# A nanobody against the helical face of a BlaI/MecI/CopY regulator

The nanobody covers a mostly helical surface, where acidic and nonpolar side chains lie close to an exposed tryptophan and the C-terminal tail. This surface belongs to a BlaI/MecI/CopY family transcriptional regulator from Haloarculaceae.

Target: MPQYQIEADIVDYLSAEGPVNKRFIRRALAQQWEVRITYSTLEPLLKKLCEEGVLSTERSGSMVRYDISYERKRELSASKDSIEA

Starting nanobody: QVQLQESGGGLVQAGGSLRLSCAASGRTSSVRVVGWFRKAPGKEREFVAAIRLVTNIEYYADSVKGRFAFSRDNAKNTVYLQMNSLKPEDTAVYYCVANRYFPRSYYDPEKYDYWGQGTQVTVSS

Computed backbone of the complex, before any changes:
């Protein structure tokens, strides 16, 4: 499974359902895409996407929630067809 | 509850070009993939192309790579498929498809929830 496809699946999911924690992301990967990965595999992917500015995090105590970044949301709203109702 | 309306089909000579359009309406907020399938007489429905709407990652069947390309119009909520260097074997009814996620088996028509009614493309020799 190419990593770029898993990363794209995560971005698609978070664009609709974020902010959510990694448990929801892992569950969505399994249920929607039949991608079963460990947290030790998922966490570096999420870190990479955050470092690239694609995702952002918010923290509440020990819980970390992921969303597509505000900058990415602005770029998407400004530069592509809106399919949002 | 997503409606897809294709347009842009027609008759064209081999080597010519057409641009198909797919306009989405209804509850489109969860749509993340738009794509195209085609059906020619005597053949099964065949994957043509798909685009992930958030990341703009594009996928093409080998038979159309380099000849077909996506574009989008932000103001019109519309995805276009530019079809260049058309061949008689491209003759088919073209269906716009949409989904809430990019299916792992993206070439399988059964994996797509939303379908337009189709637009005829005929390429004469």
């Amino acid at each position: 499974m190419p990593q770029y496809q898993i990363e794209a699946d995560i971005v698609d999911y978070l664009s609709a359902e974020g902010p959510v924690n990694k448990r929801f992301i892992r569950r969505a990967l399994a249920q929607q895409w039949e991608v079963r990965i460990t947290y030790s595999t998922l966490e570096p992917l999420l870190k990479k996407l955050c470092e690239e500015g694609v995702l952002s995090t918010e923290r509440s105590g020990s819980m970390v929630r992921y969303d597509i970044s505000y900058e990415r949301k602005r770029e998407l709203s400004a530069s592509k067809d809106s399919i949002e109702a | 509850q997503v409606q897809l309306q294709e347009s842009g089909g027609g008759l064209v000579q081999a080597g010519g070009s057409l641009r198909l359009s797919c306009a989405a309406s209804g509850r489109t907020s969860s749509v993340r993939v738009v794509g195209w399938f085609r059906k020619a007489p005597g053949k099964e429905r065949e994957f043509v192309a798909a685009i992930r709407l958030v990341t703009n990652i594009e996928y093409y069947a080998d038979s159309v790579k380099g000849r077909f390309a996506f574009s989008r119009d932000n103001a019109k909520n519309t995805v276009y498929l530019q079809m260049n260097s058309l061949k008689p074997e491209d003759t088919a009814v073209y269906y716009c498809v949409a989904n809430r996620y990019f299916p792992r088996s993206y070439y399988d028509p059964e994996k797509y929830d939303y379908w337009g009614q189709g637009t005829q493309v005929t390429v004469s020799s």

Numbering runs sequentially along each chain, without an antibody scheme. All structures and effects on binding described here are computed predictions, not laboratory measurements.

## CDR1 and CDR3

Trial 1 combines S29R in CDR1 with Y106L in CDR3. S29 grazes target E84 and A85, while Y106 has no regular partner. The variant is a poorer predicted binder than the start. Neither new residue holds a contact, and although binder N74 gains a hydrogen bond to target S82, binder R32 loses contacts with target D12 and S15. That looser hold on the helix may be the cost.

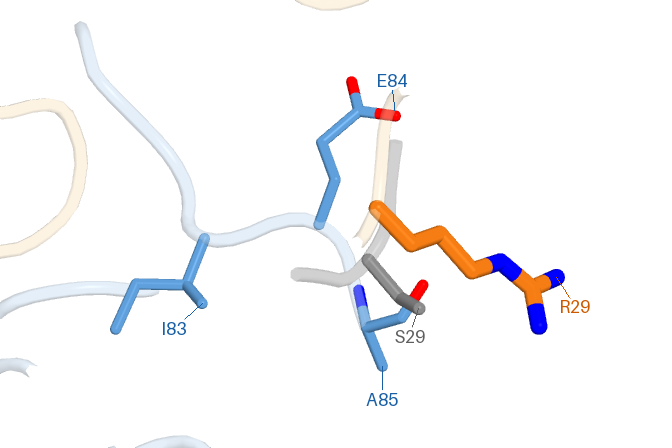
S29R near target I83, E84 and A85, with the old side chain gray, the new one orange and the target blue. The close-ups each come from a single predicted structure, whose polar contacts are dashed; only those that persist from model to model count as bonds in the text.

Trial 2 pairs S29K, again beside the tail, with F102Y, where the backbone hydrogen-bonds to target W33. The edits are expected to reduce affinity sharply. No reliable pose emerges; the added hydroxyl may be hard to accommodate, but the lysine could also be responsible.

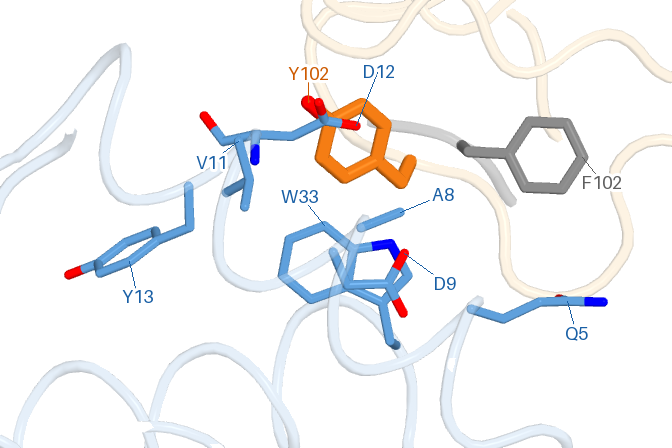
F102Y, overlaid on the earlier pose, near target D9, D12 and W33.

Trial 3 makes Y101F and F102K, whose original residues both meet target W33, through packing and a backbone hydrogen bond respectively. The modelled interface deteriorates badly, and the binder's placement becomes uncertain. Perhaps a charged lysine cannot replace the phenyl ring, though neither edit is tested alone.

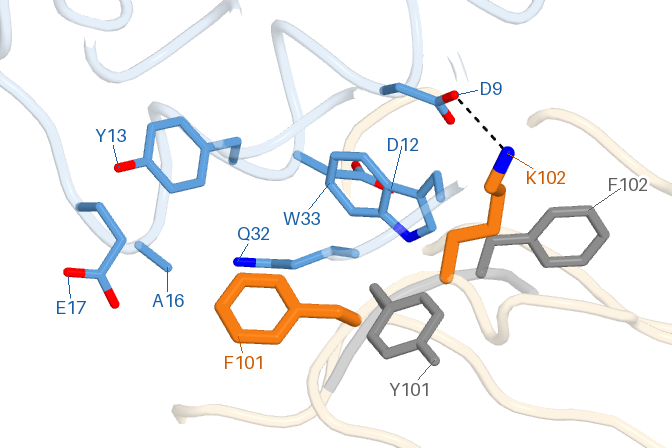
Y101F and F102K near target D12, Q32 and W33.

Trial 4 introduces S29I and Y101I, replacing the serine by the tail and the tyrosine lying against target W33. This is a better predicted binder, and both edits enter the running best. I29 still only brushes the tail, whereas I101 rests against target Q32 as well as W33. Binder R32 gives up some contact with target S15. A compact, branched side chain plausibly fits well beside the tryptophan, but the credit belongs to the pair.

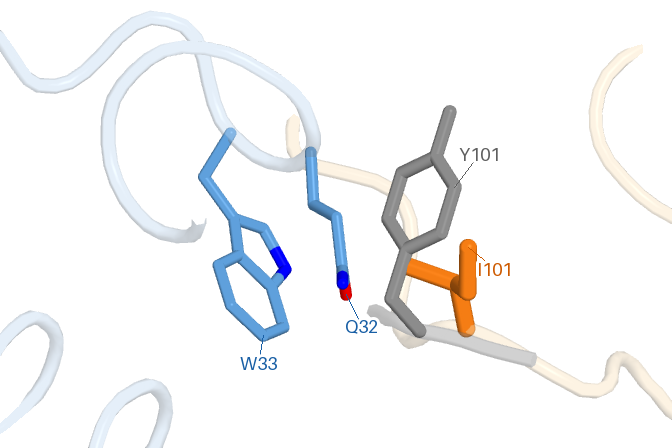
Y101I beside target Q32 and W33.

## The acidic helix and its flanks

Trial 5 makes R27I and R32Q in CDR1. R27 skims target A85, and R32 hydrogen-bonds to target S15. The pair is predicted to strengthen binding, so the running best now carries R27I, S29I, R32Q and Y101I. I27 has no lasting contact, and binder T28 leaves target I83. The new glutamine keeps the S15 bond, packs against target D12 and hydrogen-bonds to its backbone. A shorter, neutral amide may suit this spot, although R27I could contribute too.

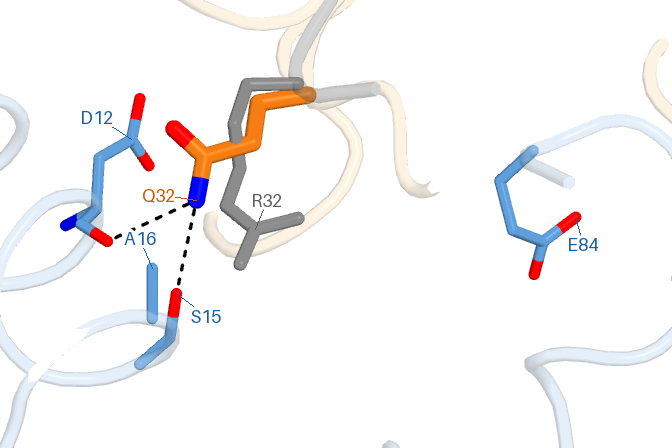
R32Q beside target D12, S15 and A16.

Trial 6 changes that glutamine with Q32K and adds R52M in CDR2. R52 lies against target A8, hydrogen-bonds to its backbone and forms salt bridges with target D9 and D12. Predicted binding weakens greatly, with no dependable pose. Methionine cannot pair with the aspartates, a likely cause alongside the missing amide.

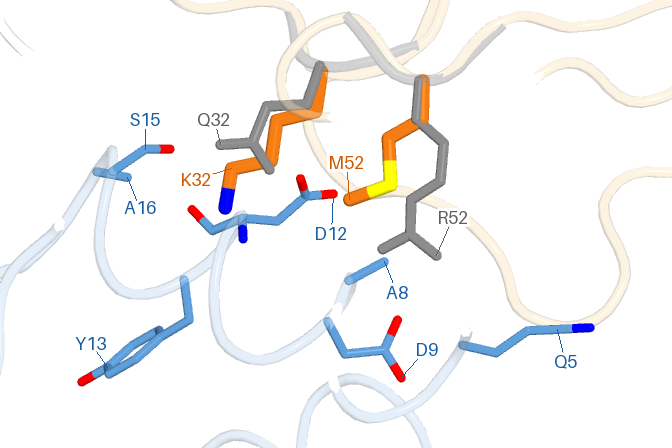
R52M and Q32K, overlaid on the earlier pose, near target A8, D9, D12 and S15.

Trial 7 combines L53I, at a position without steady contact, with R104Y. R104 packs against target M1 and W33, hydrogen-bonds to Q5 and makes a salt bridge with D9. The result is a far poorer predicted binder. Tyrosine keeps the packing, reaches target V35 and hydrogen-bonds to D9, but supplies no charge. Binder Q32 and R52 also lose hydrogen bonds to the helix, suggesting that extra packing cannot replace this polar network.

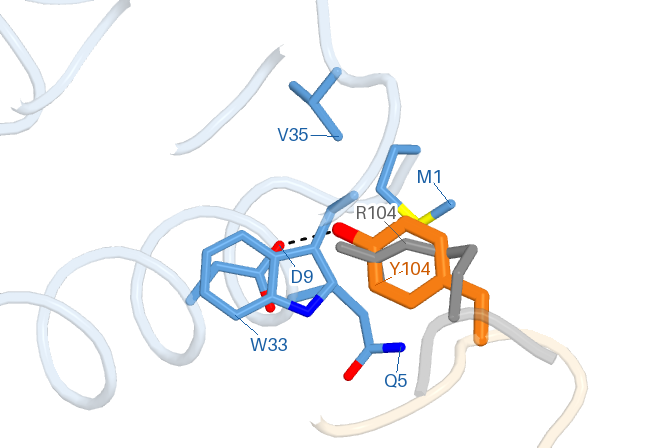
R104Y among target M1, Q5, D9, W33 and V35.

## Between the helix and the tail

Trial 8 makes V31I and L53N, where neither original residue consistently touches the target. A large drop in affinity is expected. I31 grazes target E84, while N53 hydrogen-bonds to it and packs against target I83. Binder Q32 and R52 again lose hydrogen bonds to the helix, so engaging the tail may draw the loops out of position.

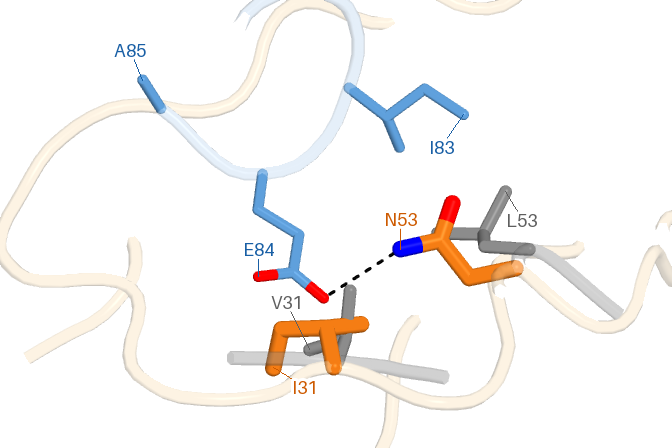
V31I and L53N near target I83, E84 and A85.

Trial 9 tries L53F at the same noncontacting position, with F102M at the backbone link to target W33. The modelled interface deteriorates severely. Without a trustworthy pose, contacts cannot tell us whether adding one ring or removing the other matters more.

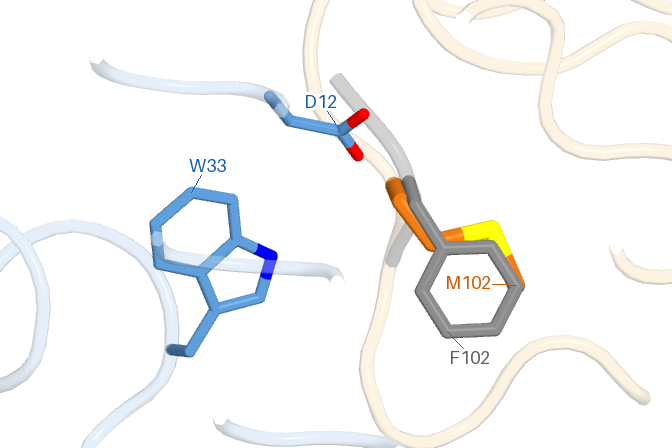
F102M near target D12 and W33.

Trial 10 introduces I29R and Q32R. In the running best I29 has no stable partner, while binder Q32 holds target D12 and S15. These edits are predicted to weaken binding substantially. R29 makes a backbone hydrogen bond with target E84, and binder A24, T28 and L53 settle against target I83. R32 retains the D12 packing and S15 bond but lacks the bond to the D12 backbone. Tail contacts again seem poor compensation.

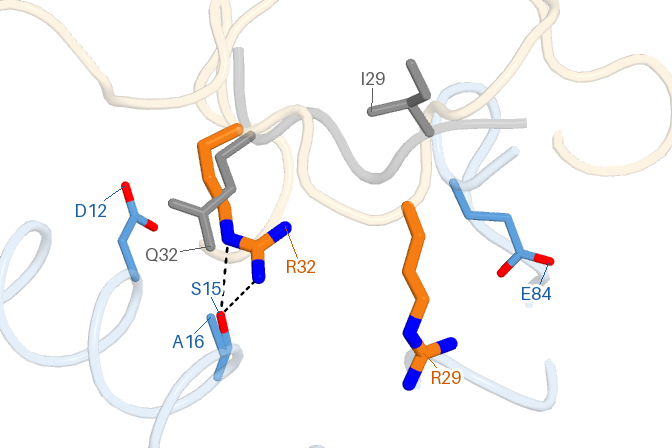
Q32R and I29R near target D12, S15 and E84.

Trial 11 pairs S30H with V31A. S30 lightly touches target K80, and V31 has no persistent contact. The variant is a poorer predicted binder. Both new residues skim the tail, and binder I29 and V34 pack against target I83. The helix hydrogen bonds lost in trials 7 and 8 disappear here too, which probably outweighs those gains.

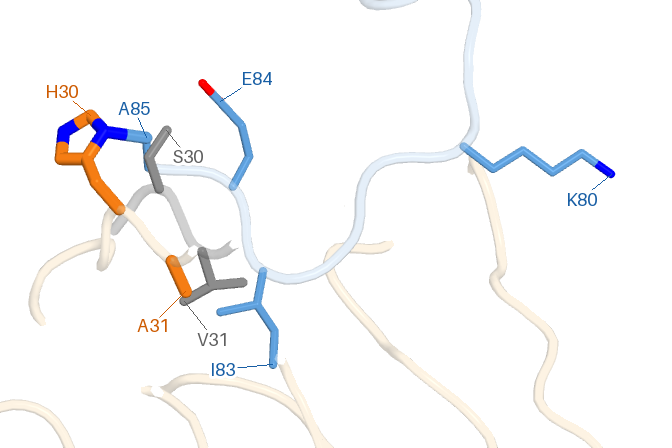
S30H and V31A near target K80, I83 and A85.

## The loops over the helix and target W33

Trial 12 makes I29L, at a residue clear of the target, and V54T, where valine rests on target S15. The pair is expected to reduce affinity greatly, and no convincing pose results. Threonine nearly matches valine in shape, so its polarity may be unwelcome, though I29L is not excluded.

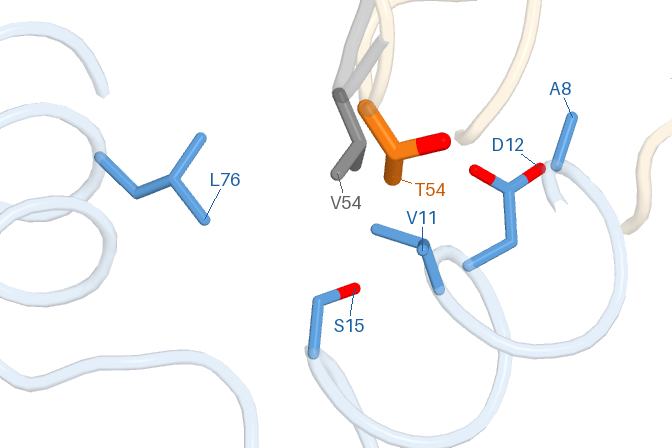
V54T, overlaid on the earlier pose, near target V11, S15 and L76.

Trial 13 combines I101V and F102L. I101 packs against target Q32 and W33, and the F102 backbone bonds to that tryptophan. Predicted binding is much weaker, and the pose is unresolved. Both replacements are nonpolar but smaller, suggesting that size and shape matter here beyond hydrophobicity.

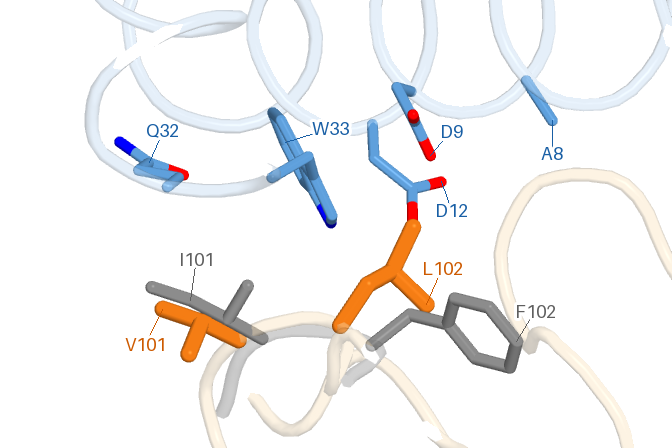
F102L and I101V, overlaid on the earlier pose, near target D12, Q32 and W33.

Trial 14 makes Q32R and R52H, changing the glutamine bonded to target D12 and S15 and the arginine bridging target D9 and D12. The modelled interface deteriorates sharply, leaving no reliable placement. Histidine is short and mostly neutral, so it probably cannot span the aspartates; the glutamine's loss may add to this.

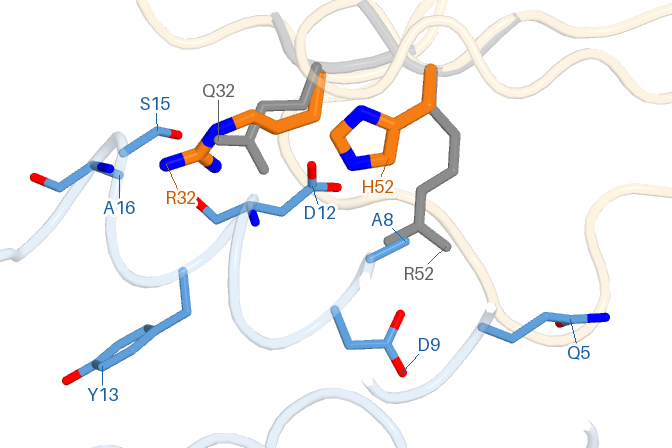
R52H and Q32R, overlaid on the earlier pose, near target D9, D12 and S15.

Trial 15 pairs T28R with T55I. T28 has no regular partner, whereas T55 sits against target A8 and V11. This variant is a far poorer predicted binder and cannot be placed confidently. Isoleucine might crowd the helix, but no contacts establish the cause.

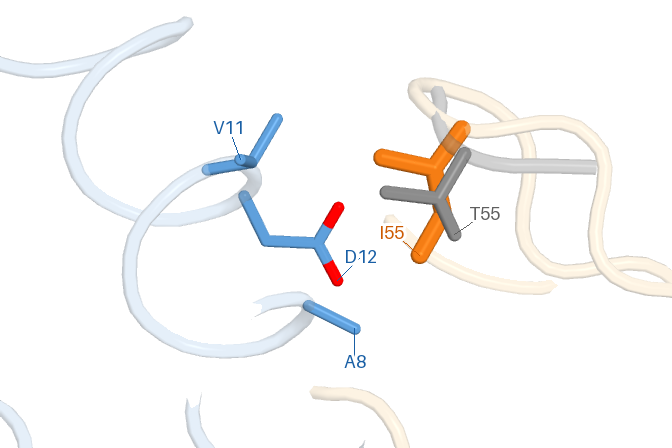
T55I beside target A8, V11 and D12.

Trial 16 introduces V31A and V54P; of these valines only V54 steadily touches the target, at S15. A large loss of affinity is predicted, with no settled pose. Proline restricts the backbone and removes its amide hydrogen, which could distort CDR2, although V31A also appears in the unfavorable pair of trial 11.

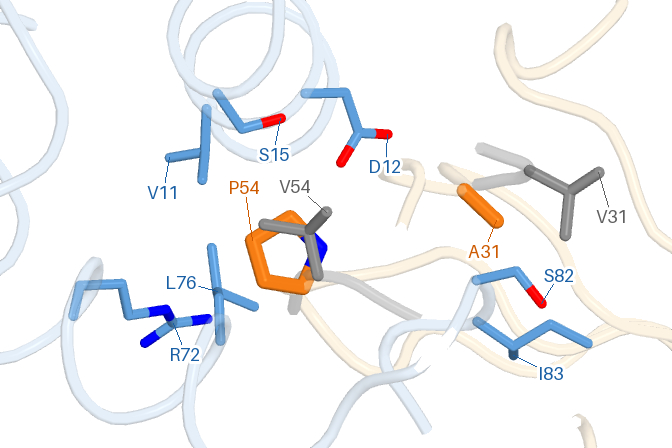
V54P and V31A near target S15, R72, L76 and I83.

Trial 17 makes R52K and F102A, at the salt bridges to target D9 and D12 and the backbone bond to target W33. The edits are predicted to weaken binding severely, and the pose is uncertain. Lysine keeps the charge without arginine's broad hydrogen-bonding group, while alanine removes the ring; either could explain the result.

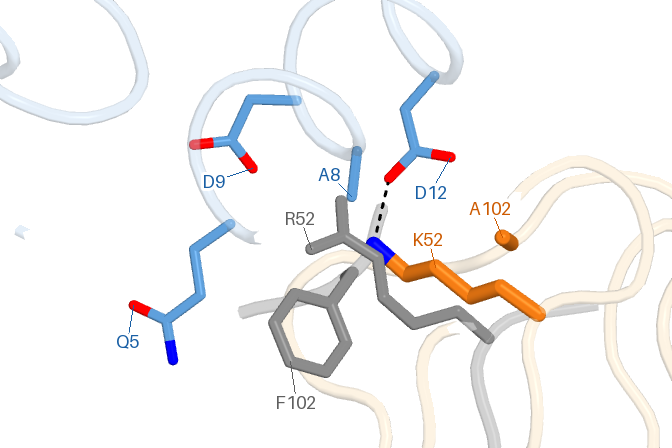
R52K and F102A near target Q5, A8, D9 and D12.

Trial 18 combines V54G and F102I, replacing the residues that meet target S15 and W33 respectively. The modelled interface is much worse, with no credible pose. Glycine removes packing surface and may loosen CDR2, while branched isoleucine may be a poor substitute for a flat ring.

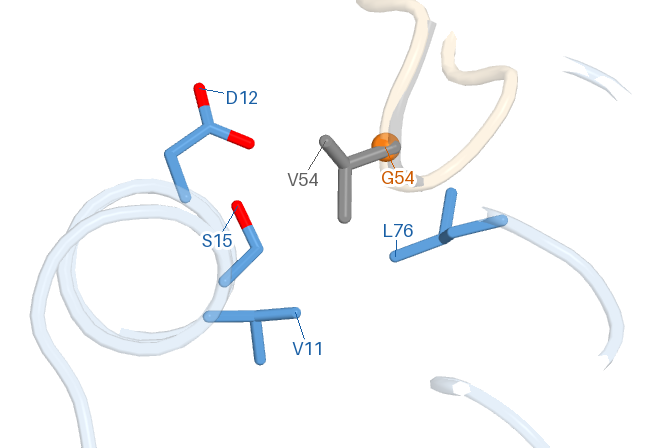
V54G, overlaid on the earlier pose, near target V11, D12, S15 and L76.

## The whole interface

The overall best is the design from trial 5, carrying R27I, S29I, R32Q and Y101I. It is a far better predicted binder than the start, and its interface is modelled with confidence.

Final nanobody: QVQLQESGGGLVQAGGSLRLSCAASGITISVQVVGWFRKAPGKEREFVAAIRLVTNIEYYADSVKGRFAFSRDNAKNTVYLQMNSLKPEDTAVYYCVANRIFPRSYYDPEKYDYWGQGTQVTVSS

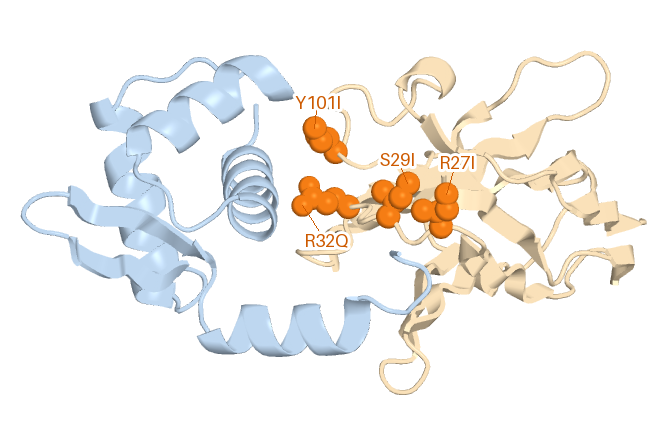
The final complex, with the target pale blue, the binder pale orange and the side chains changed from the start as orange spheres.

The predictions favor a binder anchored on the N-terminal helix and W33 of the target, though paired edits make each individual preference an inference. Arginines at binder positions 52 and 104 complement the acidic patch, the former reaching target D9 and D12, the latter D9. Glutamine at binder position 32 supplies hydrogen bonds to target S15 and the D12 backbone.

Around this polar core, the models favor close packing: binder V54 on target S15, T55 on target A8 and V11, I57 on target Y4, and I101 on target Q32 and W33. They also favor keeping binder F102; although its bond to W33 comes from the backbone, every variant replacing it fares much worse. They argue against replacing the anchoring arginines, changing the compact residues at binder positions 54 and 55, or gaining contacts on the target's tail at the expense of hydrogen bonds to its helix.